# Minibinder substitutions against a short-chain alcohol dehydrogenase

The target is a short-chain alcohol dehydrogenase.

Target sequence: MKEGQSVGKSDGQVVLLTGAAQGIGRATAKALAARGFRVGLMDRHGDPLNELESELKTMTAVATAQVDVRDAASLKEAVASLEEQLGPTDILVACAGVGTTSNALDLDVEGFRQMLEVNVVGVAHSIAAVLPGMYARQSGHLVGISSVAGYRGMPWMPGYSASKAALTTYLEALRPALKRRGVTITTVYPGFVRTGMTLDTRFRRPVPMLEAEQAAAYLVRAIVRRPRDYTFPLGTAIGMDILRRLPCRLFDWVMDRAGPRALTSEF

Starting binder, the first baseline: SDEEHREKESAKAVMGDHLASDMADPVTKFFMFLFNVEDPGEQPKFKAMLKKVVAAKTTDEAEQVLEDYFA

Co-folded model of the target and the binder:
């Protein structure tokens, strides 16, 4: 089914997005607005967020809040404000995230801490902010953006891989209890997406990447279909699933060969 | 656990299924990218190597197939 085919009308569902000012979040916000979703946009960067609001308000009801997902109190206030303007949250899409590459010769422990704070704790804060209302209504959907890089420890991005694996496990652990309360969870595993992140800088040659708009099309399909898990694009999904299943010794062998060939520096 | 469950979870079984399907070229190309095998003309040889990995009876055999290809 083409993205948007079943969307002639979204029934006015309210979607809150973190990380909405850039990258896949921004492209997803545009795609959702075009399909008639009411969109609440959250990001720490105010100017890009305001520009996006101006664009989307010609298509649907839009509200914004400038907030850092690491700040739990501000996030609760932002969600309350957005819900007052748009109505109760039907869907949360936690797109806020950061990532860097690193190598074993000069570990970037502060970058790792930041990835945990944003990619894991920030998502937990976002869920915590919407969950009381969803529980009261016995209805809601959560979309967490993991990564194929979280399937196994990727040598060129140990901190990113770790943060996405942690997020995946966190969402998995929440799923049964939330389901009993009418709240479902989709975990999305994108392949590589061209964004303003620094993830694509240390490779020997360009990493095959989806453009943000292509990734958004996949993500909207997942938002509408609400699968348990969603991995895209398909070739990457299959390849990374195979890597995930490798015996540890063979995985190490593969990564030893792949790492030096993929990077311009040692890892 | 049952035999079907074990077969579905192994990397060998998953790779074998996709190498026999319409997804053979995308999977082969993914691993060619991963190993920085840039020559499109290598694709048939690389695919044949992946099939040998699937056919290997042990991890040691699979590793040897890979080592032989990259020697």
């Amino acid at each position: 089914m083409k993205e948007g085919q079943s969307v002639g009308k979204s029934d006015g569902q309210v979607v809150l997005l973190t990380g909405a000012a850039q990258g896949i979040g921004r492209a997803t916000a545009k795609a959702l607005a075009a399909r008639g979703f009411r969109v609440g946009l959250m990001d720490r960067h105010g100017d890009p967020l305001n520009e996006l609001e101006s664009e989307l308000k010609t298509m649907t009801a839009v509200a914004t809040a400038q907030v850092d997902v690491r700040d739990a109190a501000s996030l609760k206030e932002a969600v309350a404000s957005l819900e007052e303007q748009l109505g109760p949250t039907d869907i949360l899409v936690a797109c806020a995230g950061v990532g860097t590459t690193s190598n074993a010769l000069d570990l970037d422990v502060e970058g790792f801490r930041q990835m945990l704070e944003v990619n894991v704790v920030g998502v937990a804060h976002s869920i915590a902010a919407v969950l009381p209302g969803m529980y009261a209504r016995q209805s809601g959907h959560l979309v967490g953006i993991s990564s194929v890089a979280g399937y196994r420890g990727m040598p060129w991005m140990p901190g990113y891989s770790a943060s996405k694996a942690a997020l995946t496990t966190y969402l998995e652990a929440l799923r049964p209890a939330l389901k009993r309360r009418g709240v479902t969870i989709t975990t999305v595993y994108p392949g590589f997406v061209r964004t303003g992140m620094t993830l694509d800088t240390r490779f020997r040659r360009p990493v095959p990447m989806l453009e943000a708009e292509q990734a958004a099309a996949y993500l909207v399909r997942a938002i509408v279909r609400r699968p348990r898990d969603y991995t895209f694009p398909l070739g990457t999904a299959i390849g990374m699933d195979i890597l995930r299943r490798l015996p540890c010794r063979l995985f190490d062998w593969v990564m030893d060969r792949a790492g030096p060939r993929a990077l311009t520096s040692e890892f | 656990s049952d035999e079907e469950h074990r077969e579905k979870e192994s990397a060998k079984a998953v790779m074998g299924d996709h190498l026999a399907s319409d997804m053979a070229d995308p999977v082969t190309k993914f691993f060619m990218f991963l190993f920085n095998v840039e020559d499109p003309g290598e694709q048939p040889k690389f695919k044949a190597m992946l099939k040998k990995v699937v056919a290997a009876k042990t991890t040691d055999e699979a590793e040897q197939v890979l080592e032989d290809y990259f020697a």

Every structure and effect described here comes from computer prediction, not measurement.

## Mutant 1

What follows from changing leucine 66 to glutamate, where the binder rests against target Trp253? Predicted binding is about the same, so the baseline stays. Glu66 keeps that contact and forms salt bridges with target Arg257 and Arg261, but losses elsewhere, including binder Asp60's bridge to target Arg249, may cancel the gain.

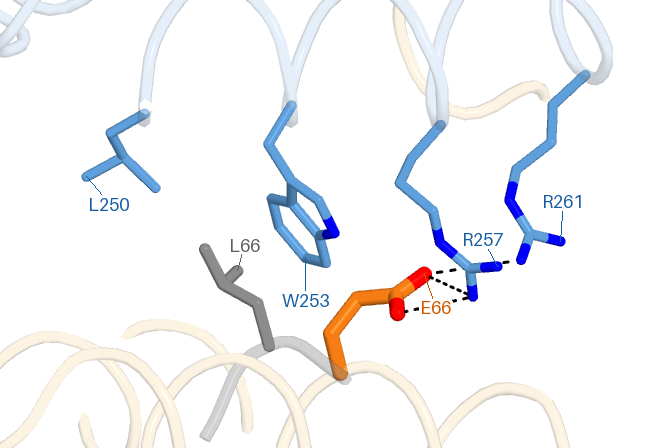
Leucine 66 to glutamate, with the old side chain gray, the new one orange, and target Leu250, Trp253, Arg257 and Arg261 blue. Here and below, any dashes link polar atoms that lie close in one sampled model; some don't hold up in repeat predictions, and the text doesn't count them.

## Mutant 2

Binder Phe35 touches target Trp253, Val254 and Arg257, so what does phenylalanine 35 to tyrosine do? It makes little difference to predicted binding and is not kept. Tyr35 lies against target Arg257 and Ala258, apparently trading contacts without net benefit.

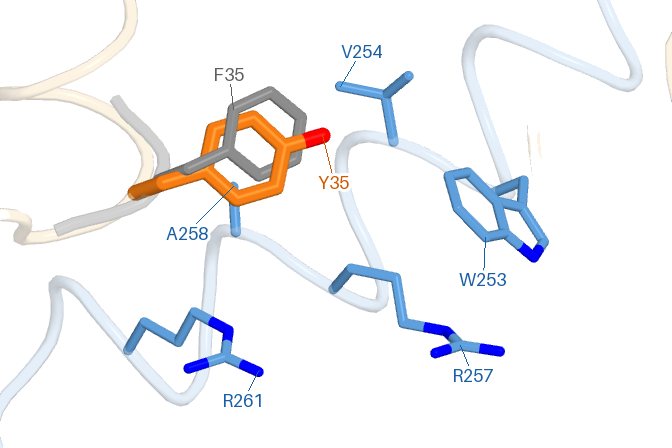
Phenylalanine 35 to tyrosine, beside target Trp253, Val254, Arg257 and Ala258.

## Mutant 3

Binder Glu9 makes a backbone hydrogen bond to target Arg245, and Phe31 meets target Ile242 and Leu243. How does glutamate 9 to arginine fare with phenylalanine 31 to aspartate?

The pair is predicted to bind worse and is dropped. No reliable placement emerges. A charge facing hydrophobic residues could be costly, as could one arginine near another, but the effects cannot be separated.

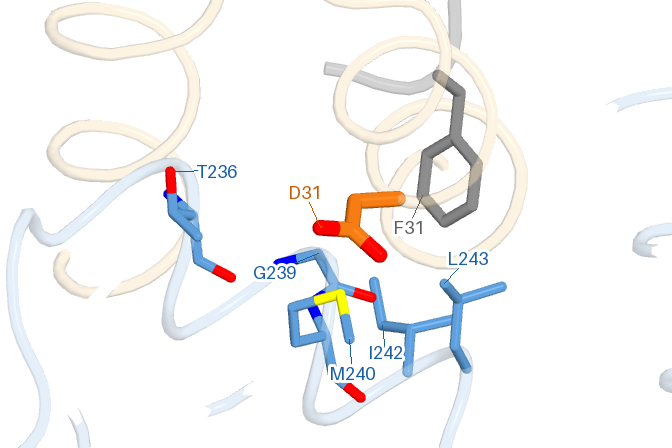
Phenylalanine 31 to aspartate, overlaid on the baseline pose near target Met240, Ile242 and Leu243.

## Mutant 4

What about phenylalanine 35 to leucine, replacing the ring beside target Trp253, Val254 and Arg257? This mutant is predicted to bind better and becomes the baseline. Leu35 touches only Val254, while binder Leu34 also reaches that valine and binder Thr59 meets target Arg249 and Leu250. The smaller hydrophobic side chain may let the helices settle closer.

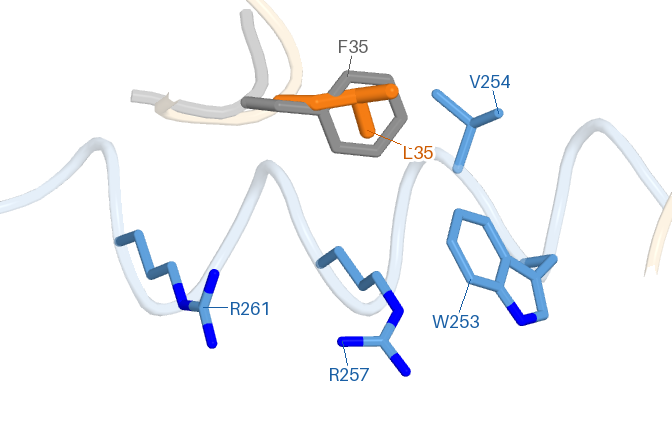
Phenylalanine 35 to leucine, with target Trp253, Val254 and Arg257.

## Mutant 5

In a binder loop, Glu38 leans on target Arg205. What does glutamate 38 to tyrosine do?

Predicted binding is worse, so glutamate stays. The binder adopts a different pose, with Tyr38 just grazing target Gly235. The contacts do not explain the shift.

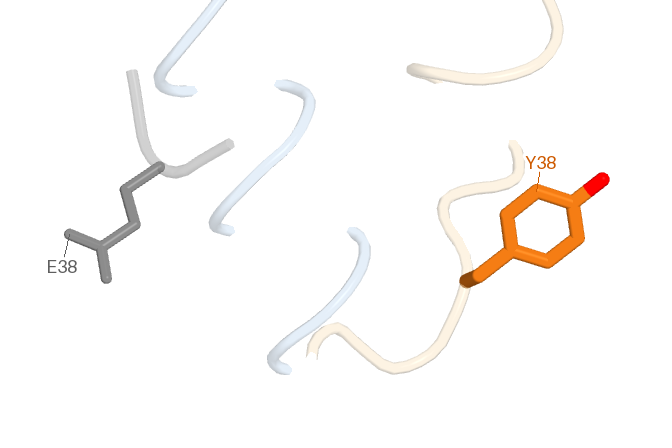
Glutamate 38 to tyrosine, with the old binder overlaid on the new pose.

## Mutant 6

Binder Leu35 touches target Val254, while Glu67 packs and hydrogen-bonds with target Trp253 and pairs with target Arg257. What if leucine 35 to tyrosine accompanies glutamate 67 to arginine?

The mutant is predicted to bind far worse and is set aside. Its pose is uncertain. Restoring a ring may undo leucine's advantage, and arginine may repel target Arg257.

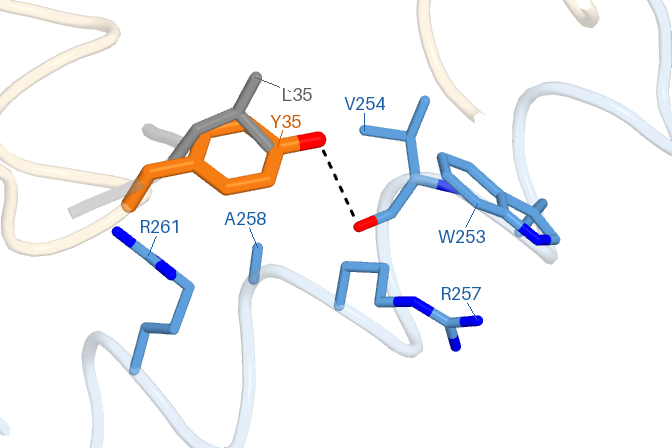
Leucine 35 to tyrosine, near target Trp253, Val254 and Arg257.

## Mutant 7

Binder Asn36 hydrogen-bonds to the backbone of target Arg257. Does asparagine 36 to aspartate matter?

Predicted binding hardly moves, and the baseline stands. Asp36 forms salt bridges with target Arg205 and Arg261, but binder Glu67 loses its bridge to Arg257. One set of polar contacts seems to replace another.

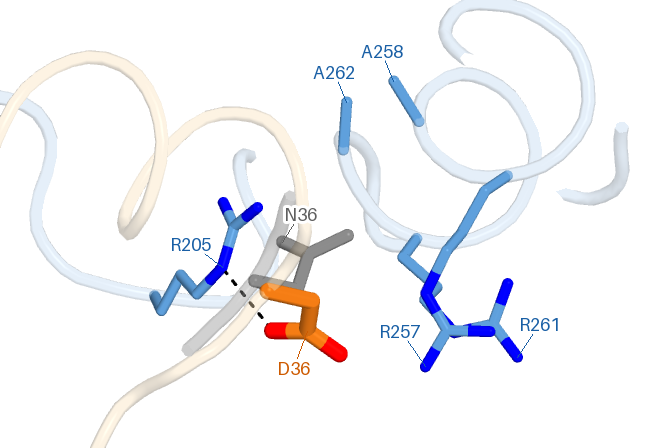
Asparagine 36 to aspartate, among target Arg205, Arg257 and Arg261.

## Mutant 8

Binder Met15 contacts target Ile242, while Phe33 lies along target Arg205, Val207 and Pro208, with a backbone hydrogen bond to that arginine. What comes of methionine 15 to leucine plus phenylalanine 33 to glycine?

Together they are predicted to bind better, and both enter the baseline. Leu15 keeps the Ile242 contact, and Gly33 only brushes target Pro206. Leucine may fit more snugly, or removing the ring may give the target loop room; neither substitution can be credited alone.

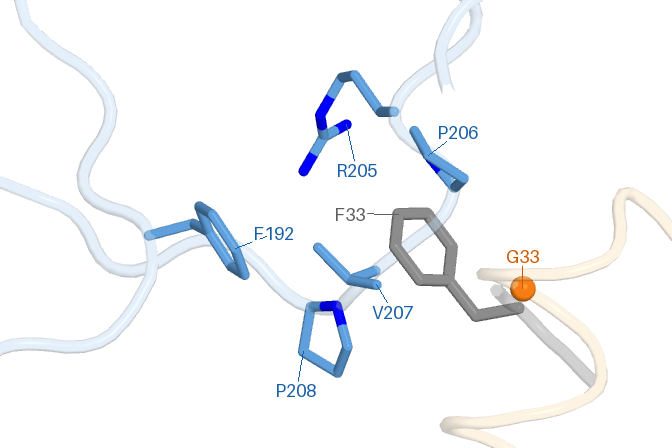
Phenylalanine 33 to glycine, beside target Arg205, Pro206, Val207 and Pro208.

## Mutant 9

Binder Ala11 sits against target Arg245 and Leu246, and Phe30 against target Val207, Thr236, Gly239 and Met240. What happens with alanine 11 to valine and phenylalanine 30 to isoleucine?

Far worse binding is predicted, and neither is retained. The binder cannot be placed with confidence. Both new side chains are hydrophobic but branch near the backbone, so shape or helix stability may be at fault.

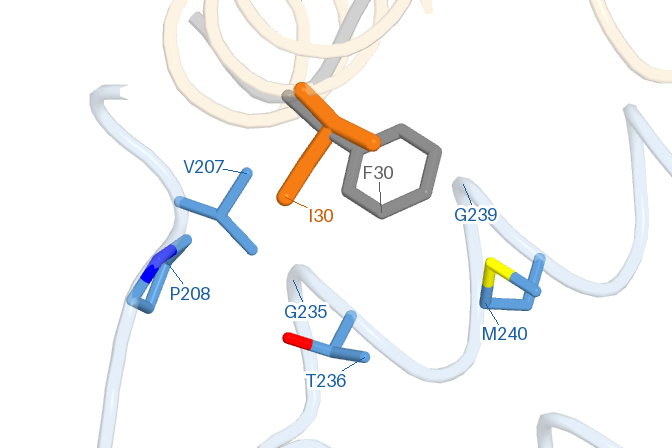
Phenylalanine 30 to isoleucine, with target Val207, Thr236, Gly239 and Met240.

## Mutant 10

How does glutamate 67 to lysine affect a position that engages target Trp253 and Arg257? Predicted binding stays level, leaving the baseline unchanged. Lys67 still rests on Trp253 without the hydrogen bond or the salt bridge, suggesting that neither is essential.

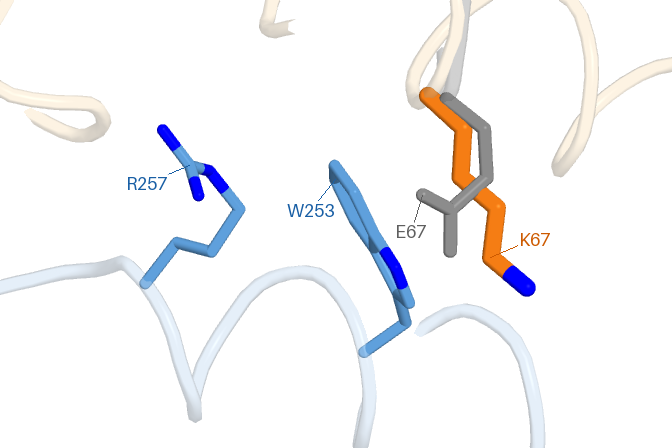
Glutamate 67 to lysine, beside target Trp253 and Arg257.

## Mutant 11

Binder Phe31 covers target Gly239 and Ile242, and Thr59 touches target Arg249 and Leu250. What do phenylalanine 31 to isoleucine and threonine 59 to lysine do together?

This mutant is predicted to bind far worse and is discarded. Ile31 finds no lasting contact, Lys59 puts positive charge near target Arg249, and binder Leu34 loses target Val254, Met255 and Ala258. Lost packing and repulsion could both contribute.

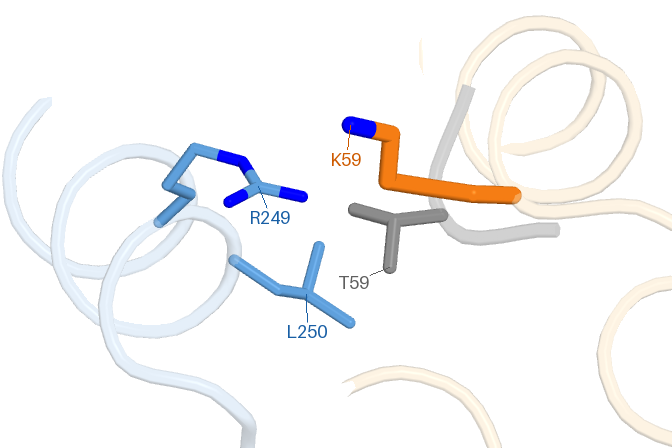
Threonine 59 to lysine, near target Arg249 and Leu250.

## Mutant 12

Binder Glu38 now forms a salt bridge with target Arg204. What is the effect of glutamate 38 to aspartate?

Binding is predicted to be much the same, so glutamate remains. The shorter Asp38 loses the bridge and merely skims target Pro206, implying that the bridge adds little.

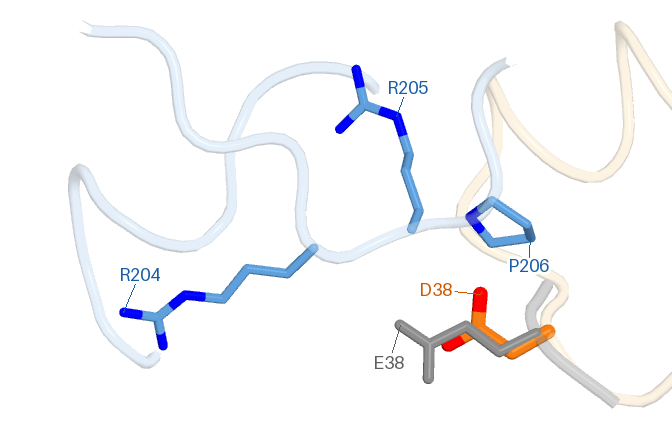
Glutamate 38 to aspartate, with target Arg204, Arg205 and Pro206.

## Mutant 13

What does leucine 15 to tryptophan do where the binder meets target Ile242? The prediction is far worse binding, and leucine stays. Trp15 reaches target Leu246 as well as Ile242, but binder Val14 loses Ile242, and binder Glu9 loses its backbone hydrogen bond to target Arg245. The bulky ring may push the first helix out of position.

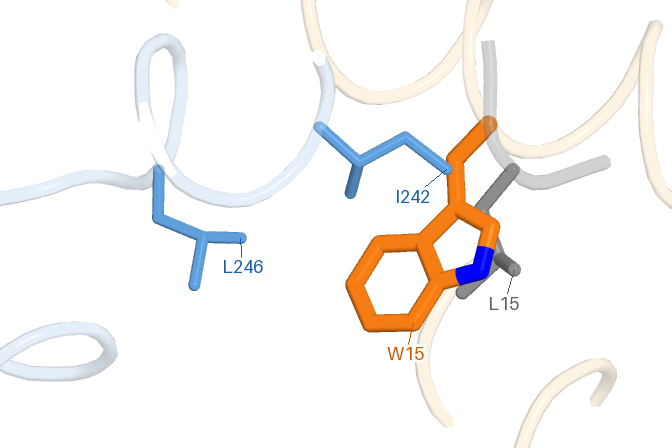
Leucine 15 to tryptophan, beside target Ile242 and Leu246.

## Mutant 14

Binder Pro26 lightly contacts target Gly235, and Asn36 hydrogen-bonds to the target backbone at Arg257. How does proline 26 to asparagine fare with asparagine 36 to phenylalanine?

The combination is predicted to bind far worse and is not kept. There is no dependable pose to inspect. Losing proline may loosen the second helix, or the loop may not accommodate a ring.

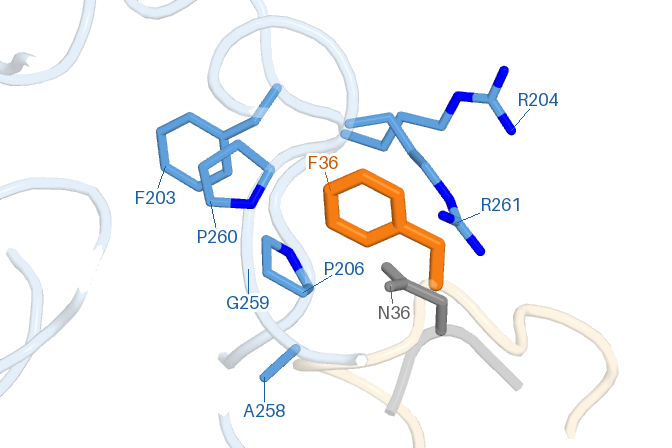
Asparagine 36 to phenylalanine, overlaid on the baseline pose near target Arg204, Pro206, Ala258 and Arg261.

## Mutant 15

What about glutamate 67 to phenylalanine, replacing the partner of target Trp253 and Arg257? Worse binding is predicted, so the baseline holds. Phe67 lies against Trp253 and binder Leu66 gains target Leu250, but binder Thr59 and Ala62 lose their packing around that leucine. Since lysine is tolerated here, the likelier cause is a ring shifting the fourth helix rather than the missing negative charge.

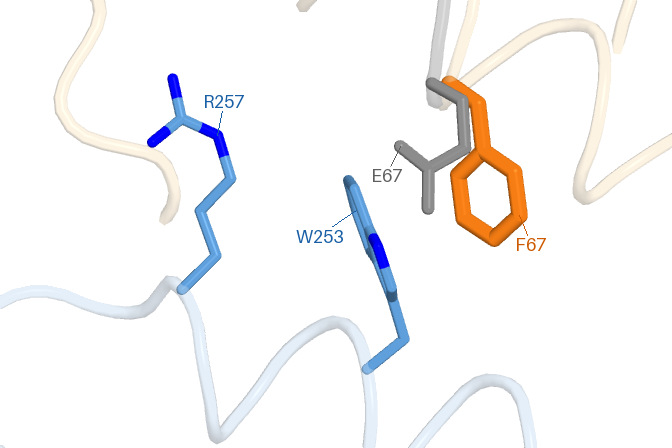
Glutamate 67 to phenylalanine, with target Trp253 and Arg257.

## Mutant 16

How does leucine 15 to lysine play out at the contact with target Ile242? It is predicted to bind far worse and is dropped. Lys15 has no stable partner, and binder Glu9 and Ala11 lose their contacts around target Arg245 and Leu246. A charged side chain probably suits this hydrophobic patch poorly.

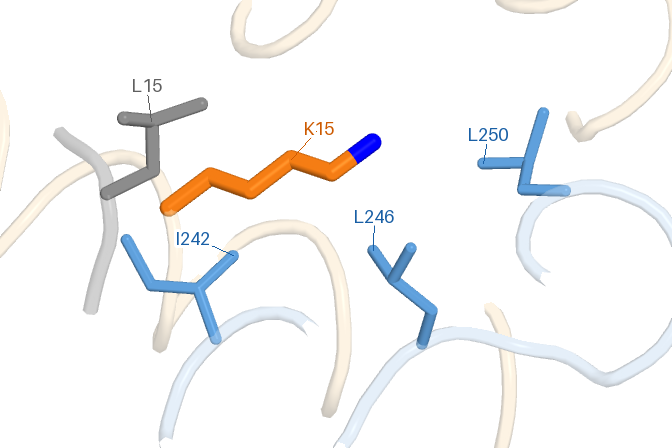
Leucine 15 to lysine, near target Ile242, Leu246 and Leu250.

## Mutant 17

What follows from glutamate 38 to serine, at the salt bridge with target Arg204? Predicted binding is essentially unchanged, and the baseline stays. Ser38 makes no consistent contact, again suggesting that the bridge is dispensable.

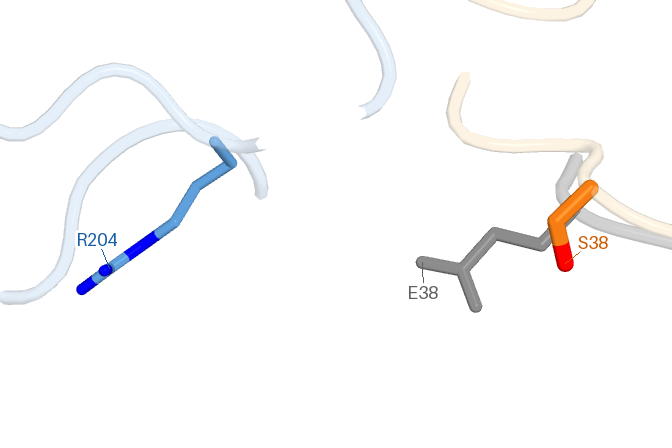
Glutamate 38 to serine, beside target Arg204.

## Mutant 18

Binder Lys8, in the first helix, has no regular partner on the target. What does lysine 8 to leucine do?

The mutant is predicted to bind better and becomes the baseline. Leu8 settles against target Pro247, as do binder Glu4 and Glu7, while binder Ser10 replaces Glu9 in hydrogen-bonding to target Arg245. Hydrophobic contact with the proline ring may anchor this end of the helix.

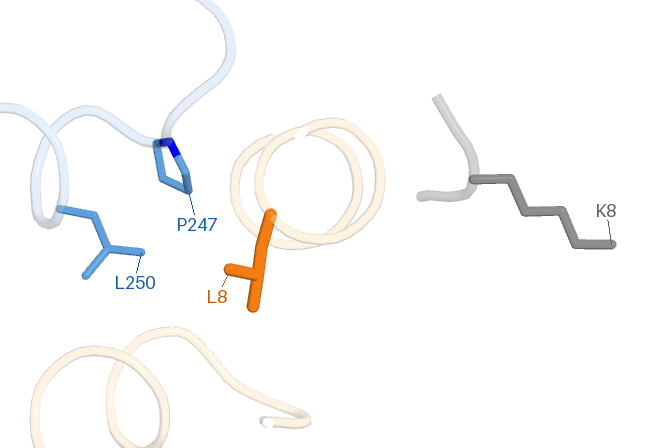
Lysine 8 to leucine near target Pro247 and Leu250, with the old binder overlaid on the new pose.

## The best design and what the predictions favor

Mutant 18 ranks best and is predicted to bind far better than the start. It carries lysine 8 to leucine, methionine 15 to leucine, phenylalanine 33 to glycine and phenylalanine 35 to leucine.

Final sequence: SDEEHRELESAKAVLGDHLASDMADPVTKFFMGLLNVEDPGEQPKFKAMLKKVVAAKTTDEAEQVLEDYFA

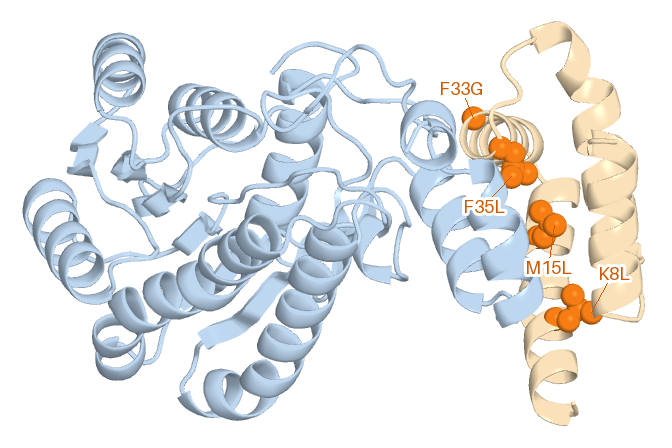
The final complex, with the target pale blue, the binder pale orange, and side chains that differ from the start as orange spheres.

The predictions favor well-sized hydrophobic side chains along the target's helices. In the binder's first helix, that means Leu8 against target Pro247 and Leu15 against target Ile242, avoiding tryptophan or lysine at 15. In the second, leucine is preferred to an aromatic ring at 35, beside target Val254. Binder Ala11, Phe30, Phe31 and Thr59 also carry the modelled interface and seem worth preserving, although each is altered only in a pair. Support for Gly33 likewise comes from a pair.

Added salt bridges at binder positions 36 and 66 bring no predicted gain, and those at 38 and 67 appear optional. The predictions favor keeping 38 and 67 polar, and avoiding tyrosine at 38 and phenylalanine at 67.